The target is an Mth938-like domain-containing protein from an unclassified Kangiella.

Target sequence: MNSYDNSKIIINGVSYSEPIAINGEKIITNSAIPAIKDMSIKDLKSLGFSDYEVVLLGTGNTLEFPDWELVEEAQCLGTPLEIMNTGAACRTFAILAGEGRKVLAILQP

Starting nanobody, numbered sequentially: QVQLQESGGGLVQAGGSLRLSCAASGRISRNLIMAWFRQTPGKEREFVAAIYMRPGTTLYADSVKGRLTISRGNAKNTVSLQMNVLKPDDTAVYYCAALQFRGGNLIKYWGQGTQVTVSS

Predicted complex (target, then binder):
Amino acid sequence: MNSYDNSKIIINGVSYSEPIAINGEKIITNSAIPAIKDMSIKDLKSLGFSDYEVVLLGTGNTLEFPDWELVEEAQCLGTPLEIMNTGAACRTFAILAGEGRKVLAILQP
Amino acid sequence: QVQLQESGGGLVQAGGSLRLSCAASGRISRNLIMAWFRQTPGKEREFVAAIYMRPGTTLYADSVKGRLTISRGNAKNTVSLQMNVLKPDDTAVYYCAALQFRGGNLIKYWGQGTQVTVSS
Repeated sequence: MNSYDNSKIIINGVSYSEPIAINGEKIITNSAIPAIKDMSIKDLKSLGFSDYEVVLLGTGNTLEFPDWELVEEAQCLGTPLEIMNTGAACRTFAILAGEGRKVLAILQP
Repeated sequence: QVQLQESGGGLVQAGGSLRLSCAASGRISRNLIMAWFRQTPGKEREFVAAIYMRPGTTLYADSVKGRLTISRGNAKNTVSLQMNVLKPDDTAVYYCAALQFRGGNLIKYWGQGTQVTVSS
């Protein structure tokens, strides 16, 4: 069961207070996931983002606005970002992964 | 400086719909984000929705997802907020905002606001 509470991301009963990425198969722990304001296209590429049909960007407790260049570059490369707070991202991920879609969620605590 | 002009507010019965519009003019950069916030007396402005104007990427507050839709308007630097299935809790002053990155900072410009009142 995946959820988000008090700036903690909970995956199968394990709590994470750091940024993580998940797909339908595993948790991708990557110490290179920067804060939203510092994220670049190189960070997304290191996570293999273009291999997914849907990339969810969970920005924490509240919505944060990624830099304009990141949003434009992701779209130009054919994998636009779906930007939402982390709680919403967890719920959306569960739905899409449950439908069998190839989804990546990049989650800020 | 960016100037914002809202329109479309008013009184509507619960369950009804309204469409708000906003146009931005002045010193507009290519990285324009347009957004709607709302405010009830005694509370801070609450984020409602935003759109990155060139790529078209949208963001929504959880509380409005599925009922409110932000979109680009027909005119340049114009957005609208389609508001469906309105509830009394949606009563607020709705502010259009222009958000632009300058020097690594996100600068917000505000419109004067338009009142939306939802009666039971």

All structures and binding effects here are computed, and none has been tested experimentally.

## Step 1: Positions 31 and 102

With glycine in place of the nanobody's Asn31 and lysine in place of Arg102, predicted affinity is much higher, making this the best design so far. Asn31, in CDR1, lies against the target's Trp68, which glycine only grazes. Position 102 makes no lasting contact either way. Removing a side chain may ease the fit around Trp68, though this step cannot separate the mutations.

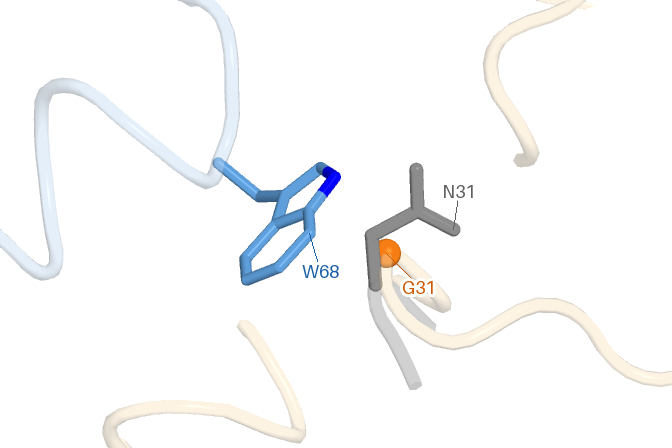
Glycine in place of Asn31 beside Trp68, with the old side chain gray, the new residue orange and the target blue. Only one of the repeated predictions is pictured each time, with dashes for its possible hydrogen bonds; the text goes by what most predictions agree on, which may be fewer bonds.

## Step 2: Positions 59 and 101

Tryptophan in place of Leu59 and leucine in place of Phe101 give a design predicted to bind far worse. Leu59 had touched the target's Leu63, Phe65 and Ile83, and Phe101 its Phe65, Pro66 and Asp67. The variant cannot be placed reliably, so crowding by tryptophan and loss of the phenyl ring are only possible explanations.

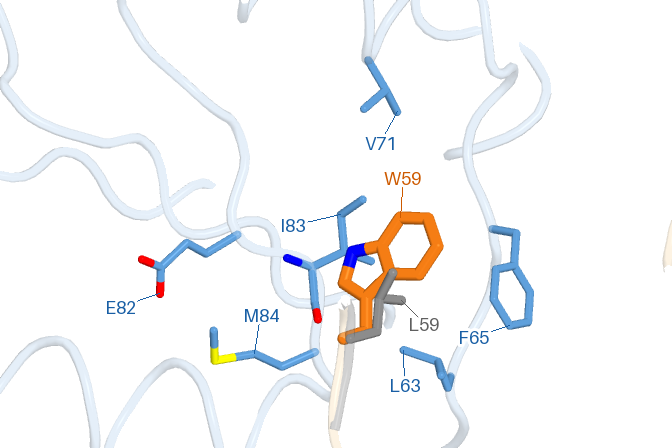
Tryptophan in place of Leu59, overlaid on the earlier pose near target Leu63, Phe65 and Ile83.

## Step 3: Positions 30, 33 and 106

With leucine in place of Arg30, glycine in place of Ile33 and tryptophan in place of Leu106, the modelled interface deteriorates sharply. Arg30 had rested on the target's Trp68, while Ile33 and Leu106 both met its Phe65. Deleting one side chain and enlarging another could spoil the fit around Phe65, but no dependable complex emerges to show it.

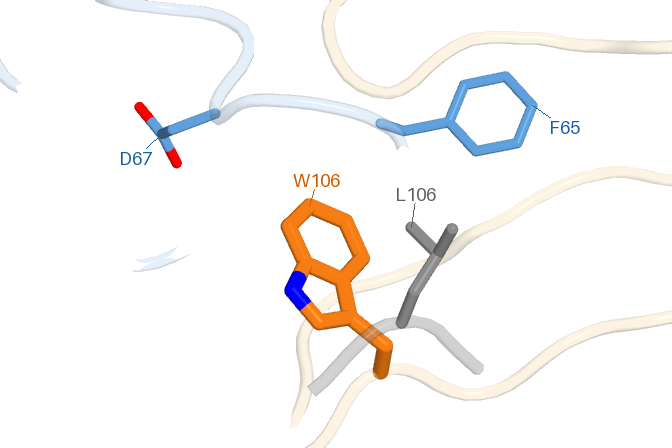
Tryptophan in place of Leu106, overlaid on the earlier pose near target Phe65 and Asp67.

## Step 4: Positions 33, 55 and 106

Valine in place of Ile33, serine in place of Pro55 and isoleucine in place of Leu106 raise predicted affinity, and all three carry forward. Val33 still meets the target's Phe65, while Ile106 only brushes it. Where Pro55 leaned on target Val71, Glu72 and Gln75, Ser55 makes a backbone hydrogen bond to Gln75.

Nearby, the nanobody's Phe47 and Phe101 gain contact with target Phe65 and Trp68, respectively, while its Tyr52 loses some packing and its Thr57 a hydrogen bond. The interface seems to resettle, and no single mutation can take the credit.

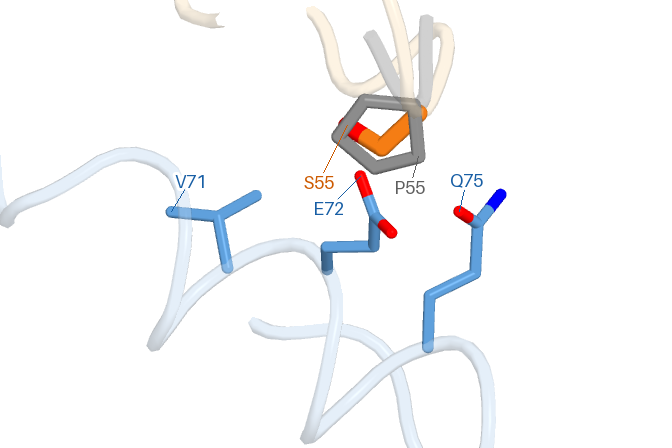
Serine in place of Pro55 beside target Val71, Glu72 and Gln75.

## Step 5: Positions 30 and 52

Leucine in place of Arg30 and methionine in place of Tyr52 leave predicted affinity much lower, with no trustworthy binding arrangement. Tyr52, in CDR2, had nestled among target Phe65, Trp68 and Val71 and hydrogen-bonded to the backbone of Pro66. Methionine offers neither ring nor hydroxyl, a plausible cost, although losing Arg30 may also matter.

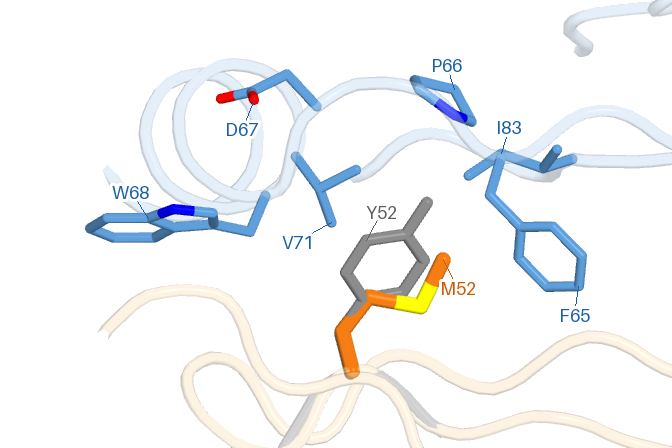
Methionine in place of Tyr52, overlaid on the earlier pose near target Phe65, Pro66, Trp68 and Val71.

## Step 6: Positions 30 and 55

With glutamate in place of Arg30 and arginine in place of Ser55, the nanobody is predicted to bind worse. Glu30 keeps contact with the target's Trp68. Arg55 trades the hydrogen bond to target Gln75 for a salt bridge to Glu72. That glutamate already pairs with the nanobody's Arg54, so a second positive charge may add little.

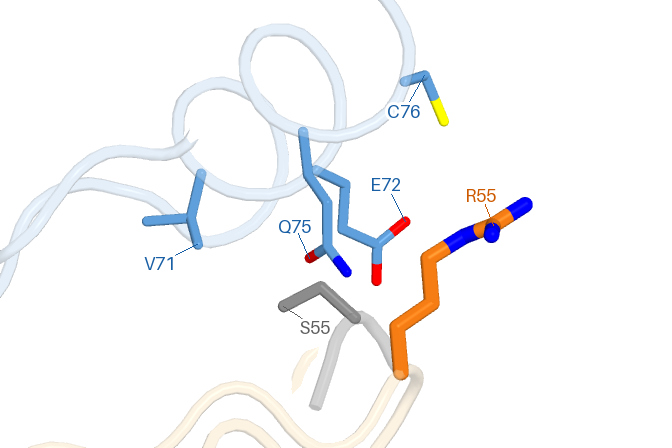
Arginine in place of Ser55 beside target Val71, Glu72 and Gln75.

## Step 7: Position 31

Putting asparagine back in place of Gly31 makes predicted affinity much lower. Asn31 regains contact with the target's Trp68, but the nanobody's Arg30 loses that ring and its Val33 loses target Phe65. This single mutation shows that glycine matters, perhaps because it lets neighboring residues settle against the target.

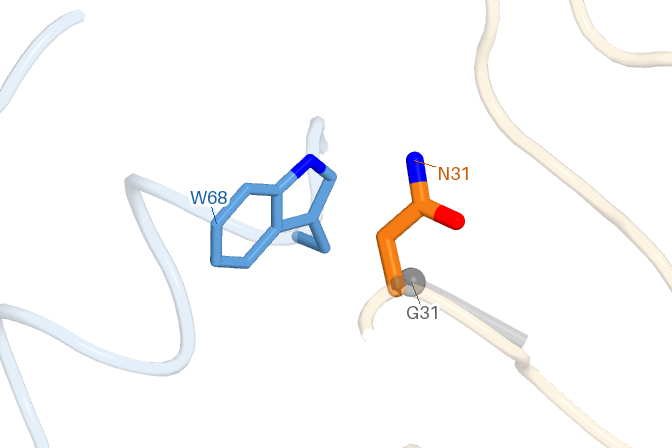
Asparagine in place of Gly31 beside target Trp68.

## Step 8: Position 55

With histidine in place of Ser55, the modelled interface deteriorates greatly. Histidine touches target Val71 and Glu72 and hydrogen-bonds to the backbone of Trp68, but the bond to Gln75 disappears. The new contacts apparently do not compensate, possibly because a bulky ring sits awkwardly against this helix.

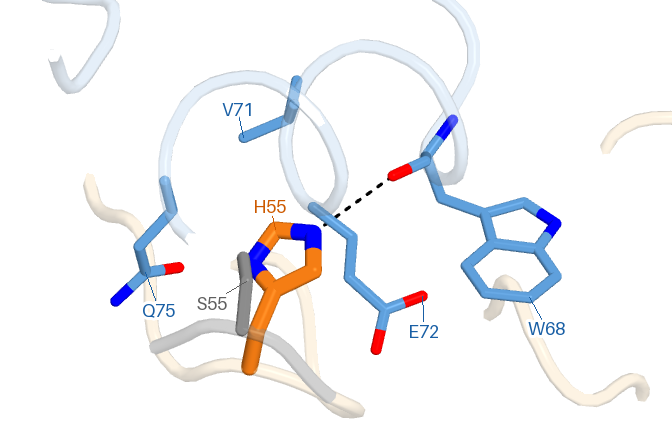
Histidine in place of Ser55 beside target Trp68, Val71, Glu72 and Gln75.

## Step 9: Positions 101 and 108

A design with tyrosine in place of Phe101 and glutamate in place of Lys108 is predicted to bind much worse. Tyr101, in CDR3, stays against target Asp67 and Trp68, and exchanges packing against Pro66 for a hydrogen bond to its backbone. Position 108 has no persistent contact before or after. These contacts do not explain so large a drop, and either mutation could be responsible.

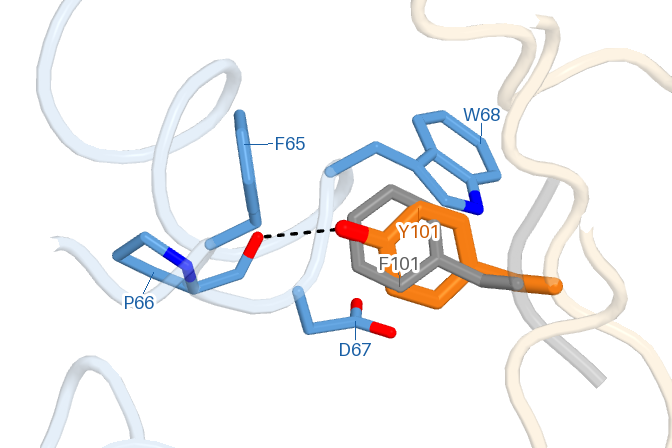
Tyrosine in place of Phe101 beside target Pro66, Asp67 and Trp68.

## Step 10: Position 52

Threonine in place of Tyr52 lowers predicted affinity steeply and leaves the nanobody's placement uncertain. Threonine has a hydroxyl, but is probably too short to reach the target's Pro66 backbone or fill the space among Phe65, Trp68 and Val71. Here the loss traces to position 52 alone.

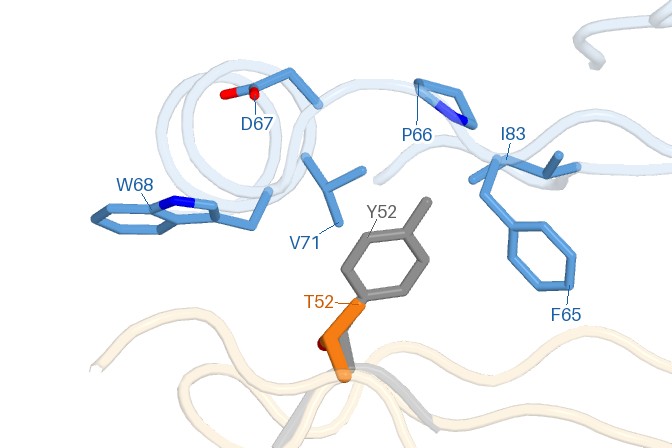
Threonine in place of Tyr52, overlaid on the earlier pose near target Phe65, Pro66, Trp68 and Val71.

## Step 11: Positions 31, 52 and 99

With leucine in place of Gly31, aspartate in place of Tyr52 and isoleucine in place of Leu99, predicted binding is far worse, and no convincing complex forms. In the previous arrangement, these mutations would add bulk beside target Trp68, put a charge on a hydrophobic patch and reshape a contact with target Phe65. Any of them could contribute.

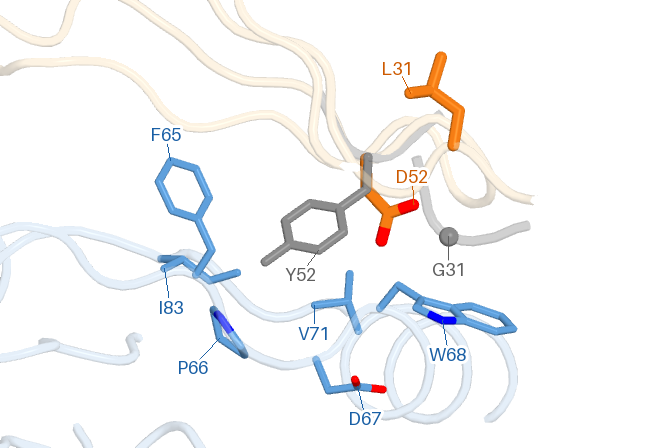
Aspartate in place of Tyr52 and leucine in place of Gly31, overlaid on the earlier pose near target Phe65, Trp68 and Val71.

## Step 12: Position 59

With proline in place of Leu59, the modelled interface improves, and this becomes the best design so far. Proline keeps contact with target Leu63 and Ile83 but gives up Phe65, as does the nanobody's Val33. Meanwhile, its Tyr52 regains target Ile83. Proline's compact, nonpolar ring may stiffen this end of CDR2 or leave the tyrosine more room.

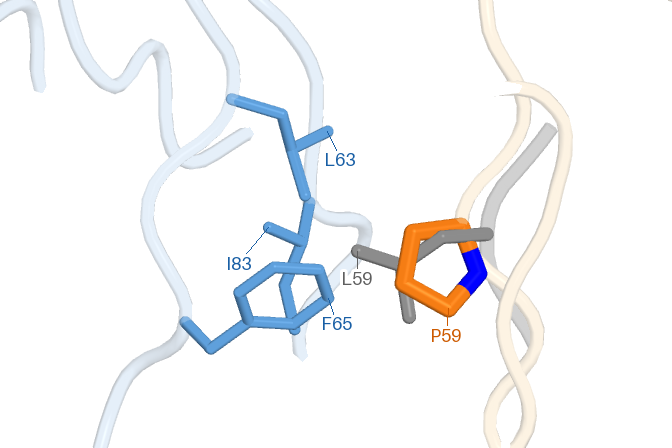
Proline in place of Leu59 beside target Leu63, Phe65 and Ile83.

## Step 13: Position 55

Glycine in place of Ser55 gives much lower predicted affinity. The hydrogen bond to target Gln75 fades to a glancing contact. Glycine has the backbone atoms to make that bond, so its flexibility may let the loop drift from the necessary shape.

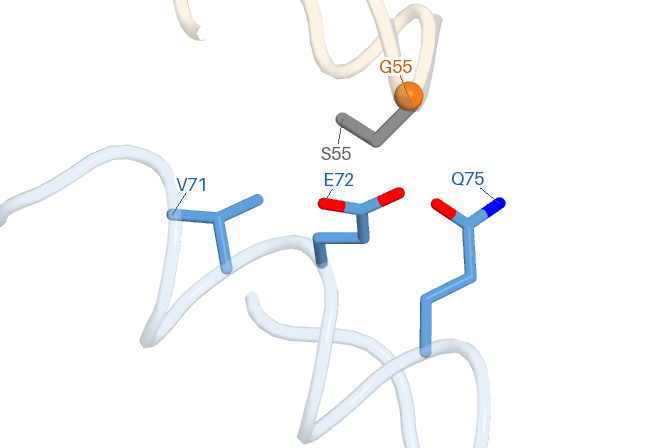
Glycine in place of Ser55 beside target Val71, Glu72 and Gln75.

## Step 14: Position 52

With arginine in place of Tyr52, the nanobody is predicted to bind far worse, and it sits differently on the target. Arg52 touches target Gln75 and forms a salt bridge with Glu72, abandoning tyrosine's contacts with Phe65, Pro66, Trp68, Val71 and Ile83. A charge pair seems a poor substitute for a well-seated aromatic ring.

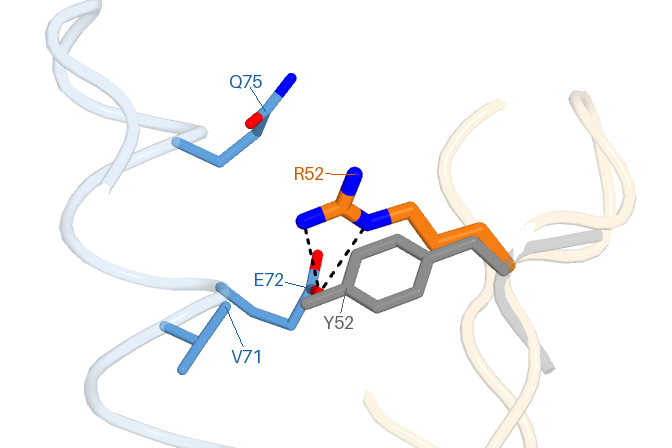
Arginine in place of Tyr52 near target Val71, Glu72 and Gln75, with the old binder overlaid on the new pose.

## Step 15: Positions 30, 31 and 59

Serine in place of Arg30, asparagine in place of Gly31 and leucine in place of Pro59 make the modelled interface deteriorate severely. Ser30 loses the target's Trp68 as Asn31 returns to it. Leu59 recovers target Phe65, while the nanobody's Tyr52 loses target Ile83. Undoing two favorable mutations probably contributes, and serine's share is unknown.

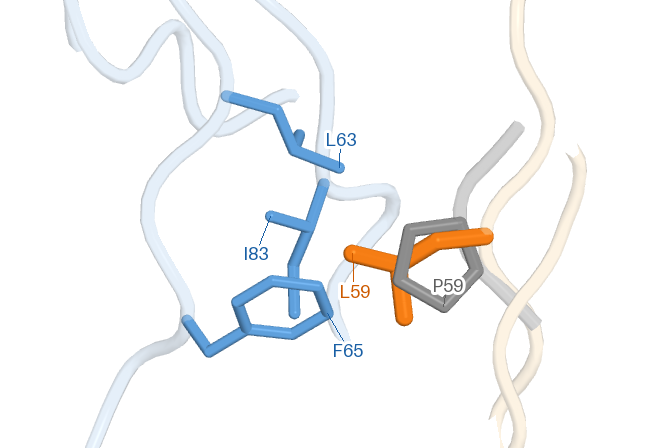
Leucine in place of Pro59 beside target Leu63, Phe65 and Ile83.

## Step 16: Position 101

With valine in place of Phe101, predicted affinity is far lower. The phenyl ring had spanned target Phe65, Pro66, Asp67 and Trp68, whereas valine holds no consistent contact. It likely lacks the reach and flat surface to cover this stretch.

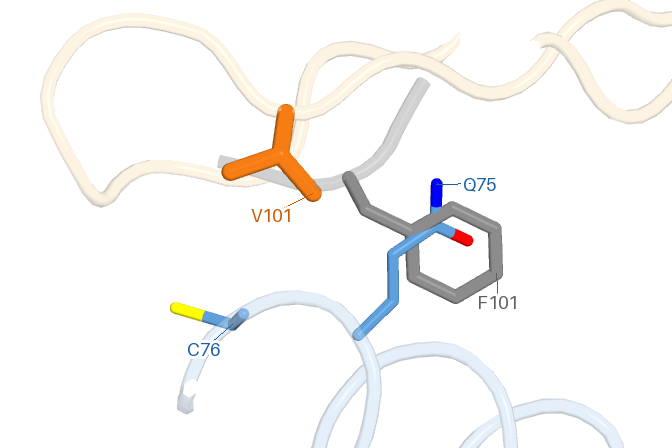
Valine in place of Phe101, with target Gln75 and Cys76 drawn and the old binder overlaid on the new pose.

## What the predictions favor

The best design overall comes from step 12 and is predicted to bind far better than the starting nanobody. It carries Gly31, Val33, Ser55, Pro59, Lys102 and Ile106.

Final sequence: QVQLQESGGGLVQAGGSLRLSCAASGRISRGLVMAWFRQTPGKEREFVAAIYMRSGTTPYADSVKGRLTISRGNAKNTVSLQMNVLKPDDTAVYYCAALQFKGGNIIKYWGQGTQVTVSS

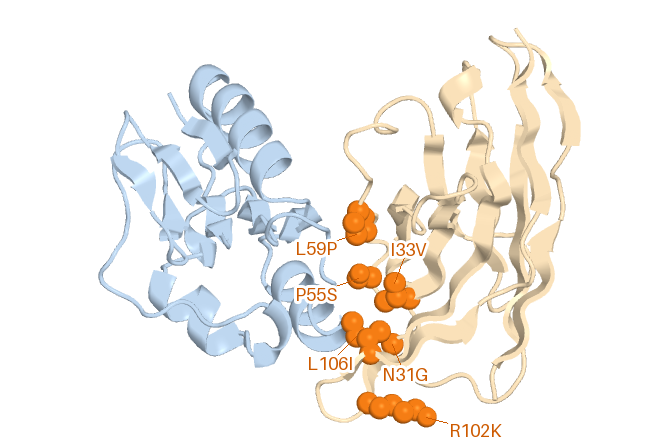
The final complex, with the target pale blue, the binder pale orange and side chains that differ from the start as orange spheres.

The predictions favor aromatic rings against the target's hydrophobic patch around Phe65 and Trp68. The nanobody's Tyr52 supplies both a ring and a hydrogen bond to the target backbone, while its Phe101 covers the adjoining loop. Its Phe47, Ala50 and Leu99 add nonpolar contacts, and its Arg54 and Asp62 form salt bridges with target Glu72 and Arg91, though none of these is tested alone. Nor is its Arg30, which rests on target Trp68.

Around that core, the models prefer compact binder residues: glycine at 31, proline at 59, and serine at 55 with its backbone bonded to target Gln75. They argue against replacing the rings at 52 and 101, restoring asparagine at 31, or putting either a bulky residue or glycine at 55, even when the mutation brings a new salt bridge or hydrogen bond.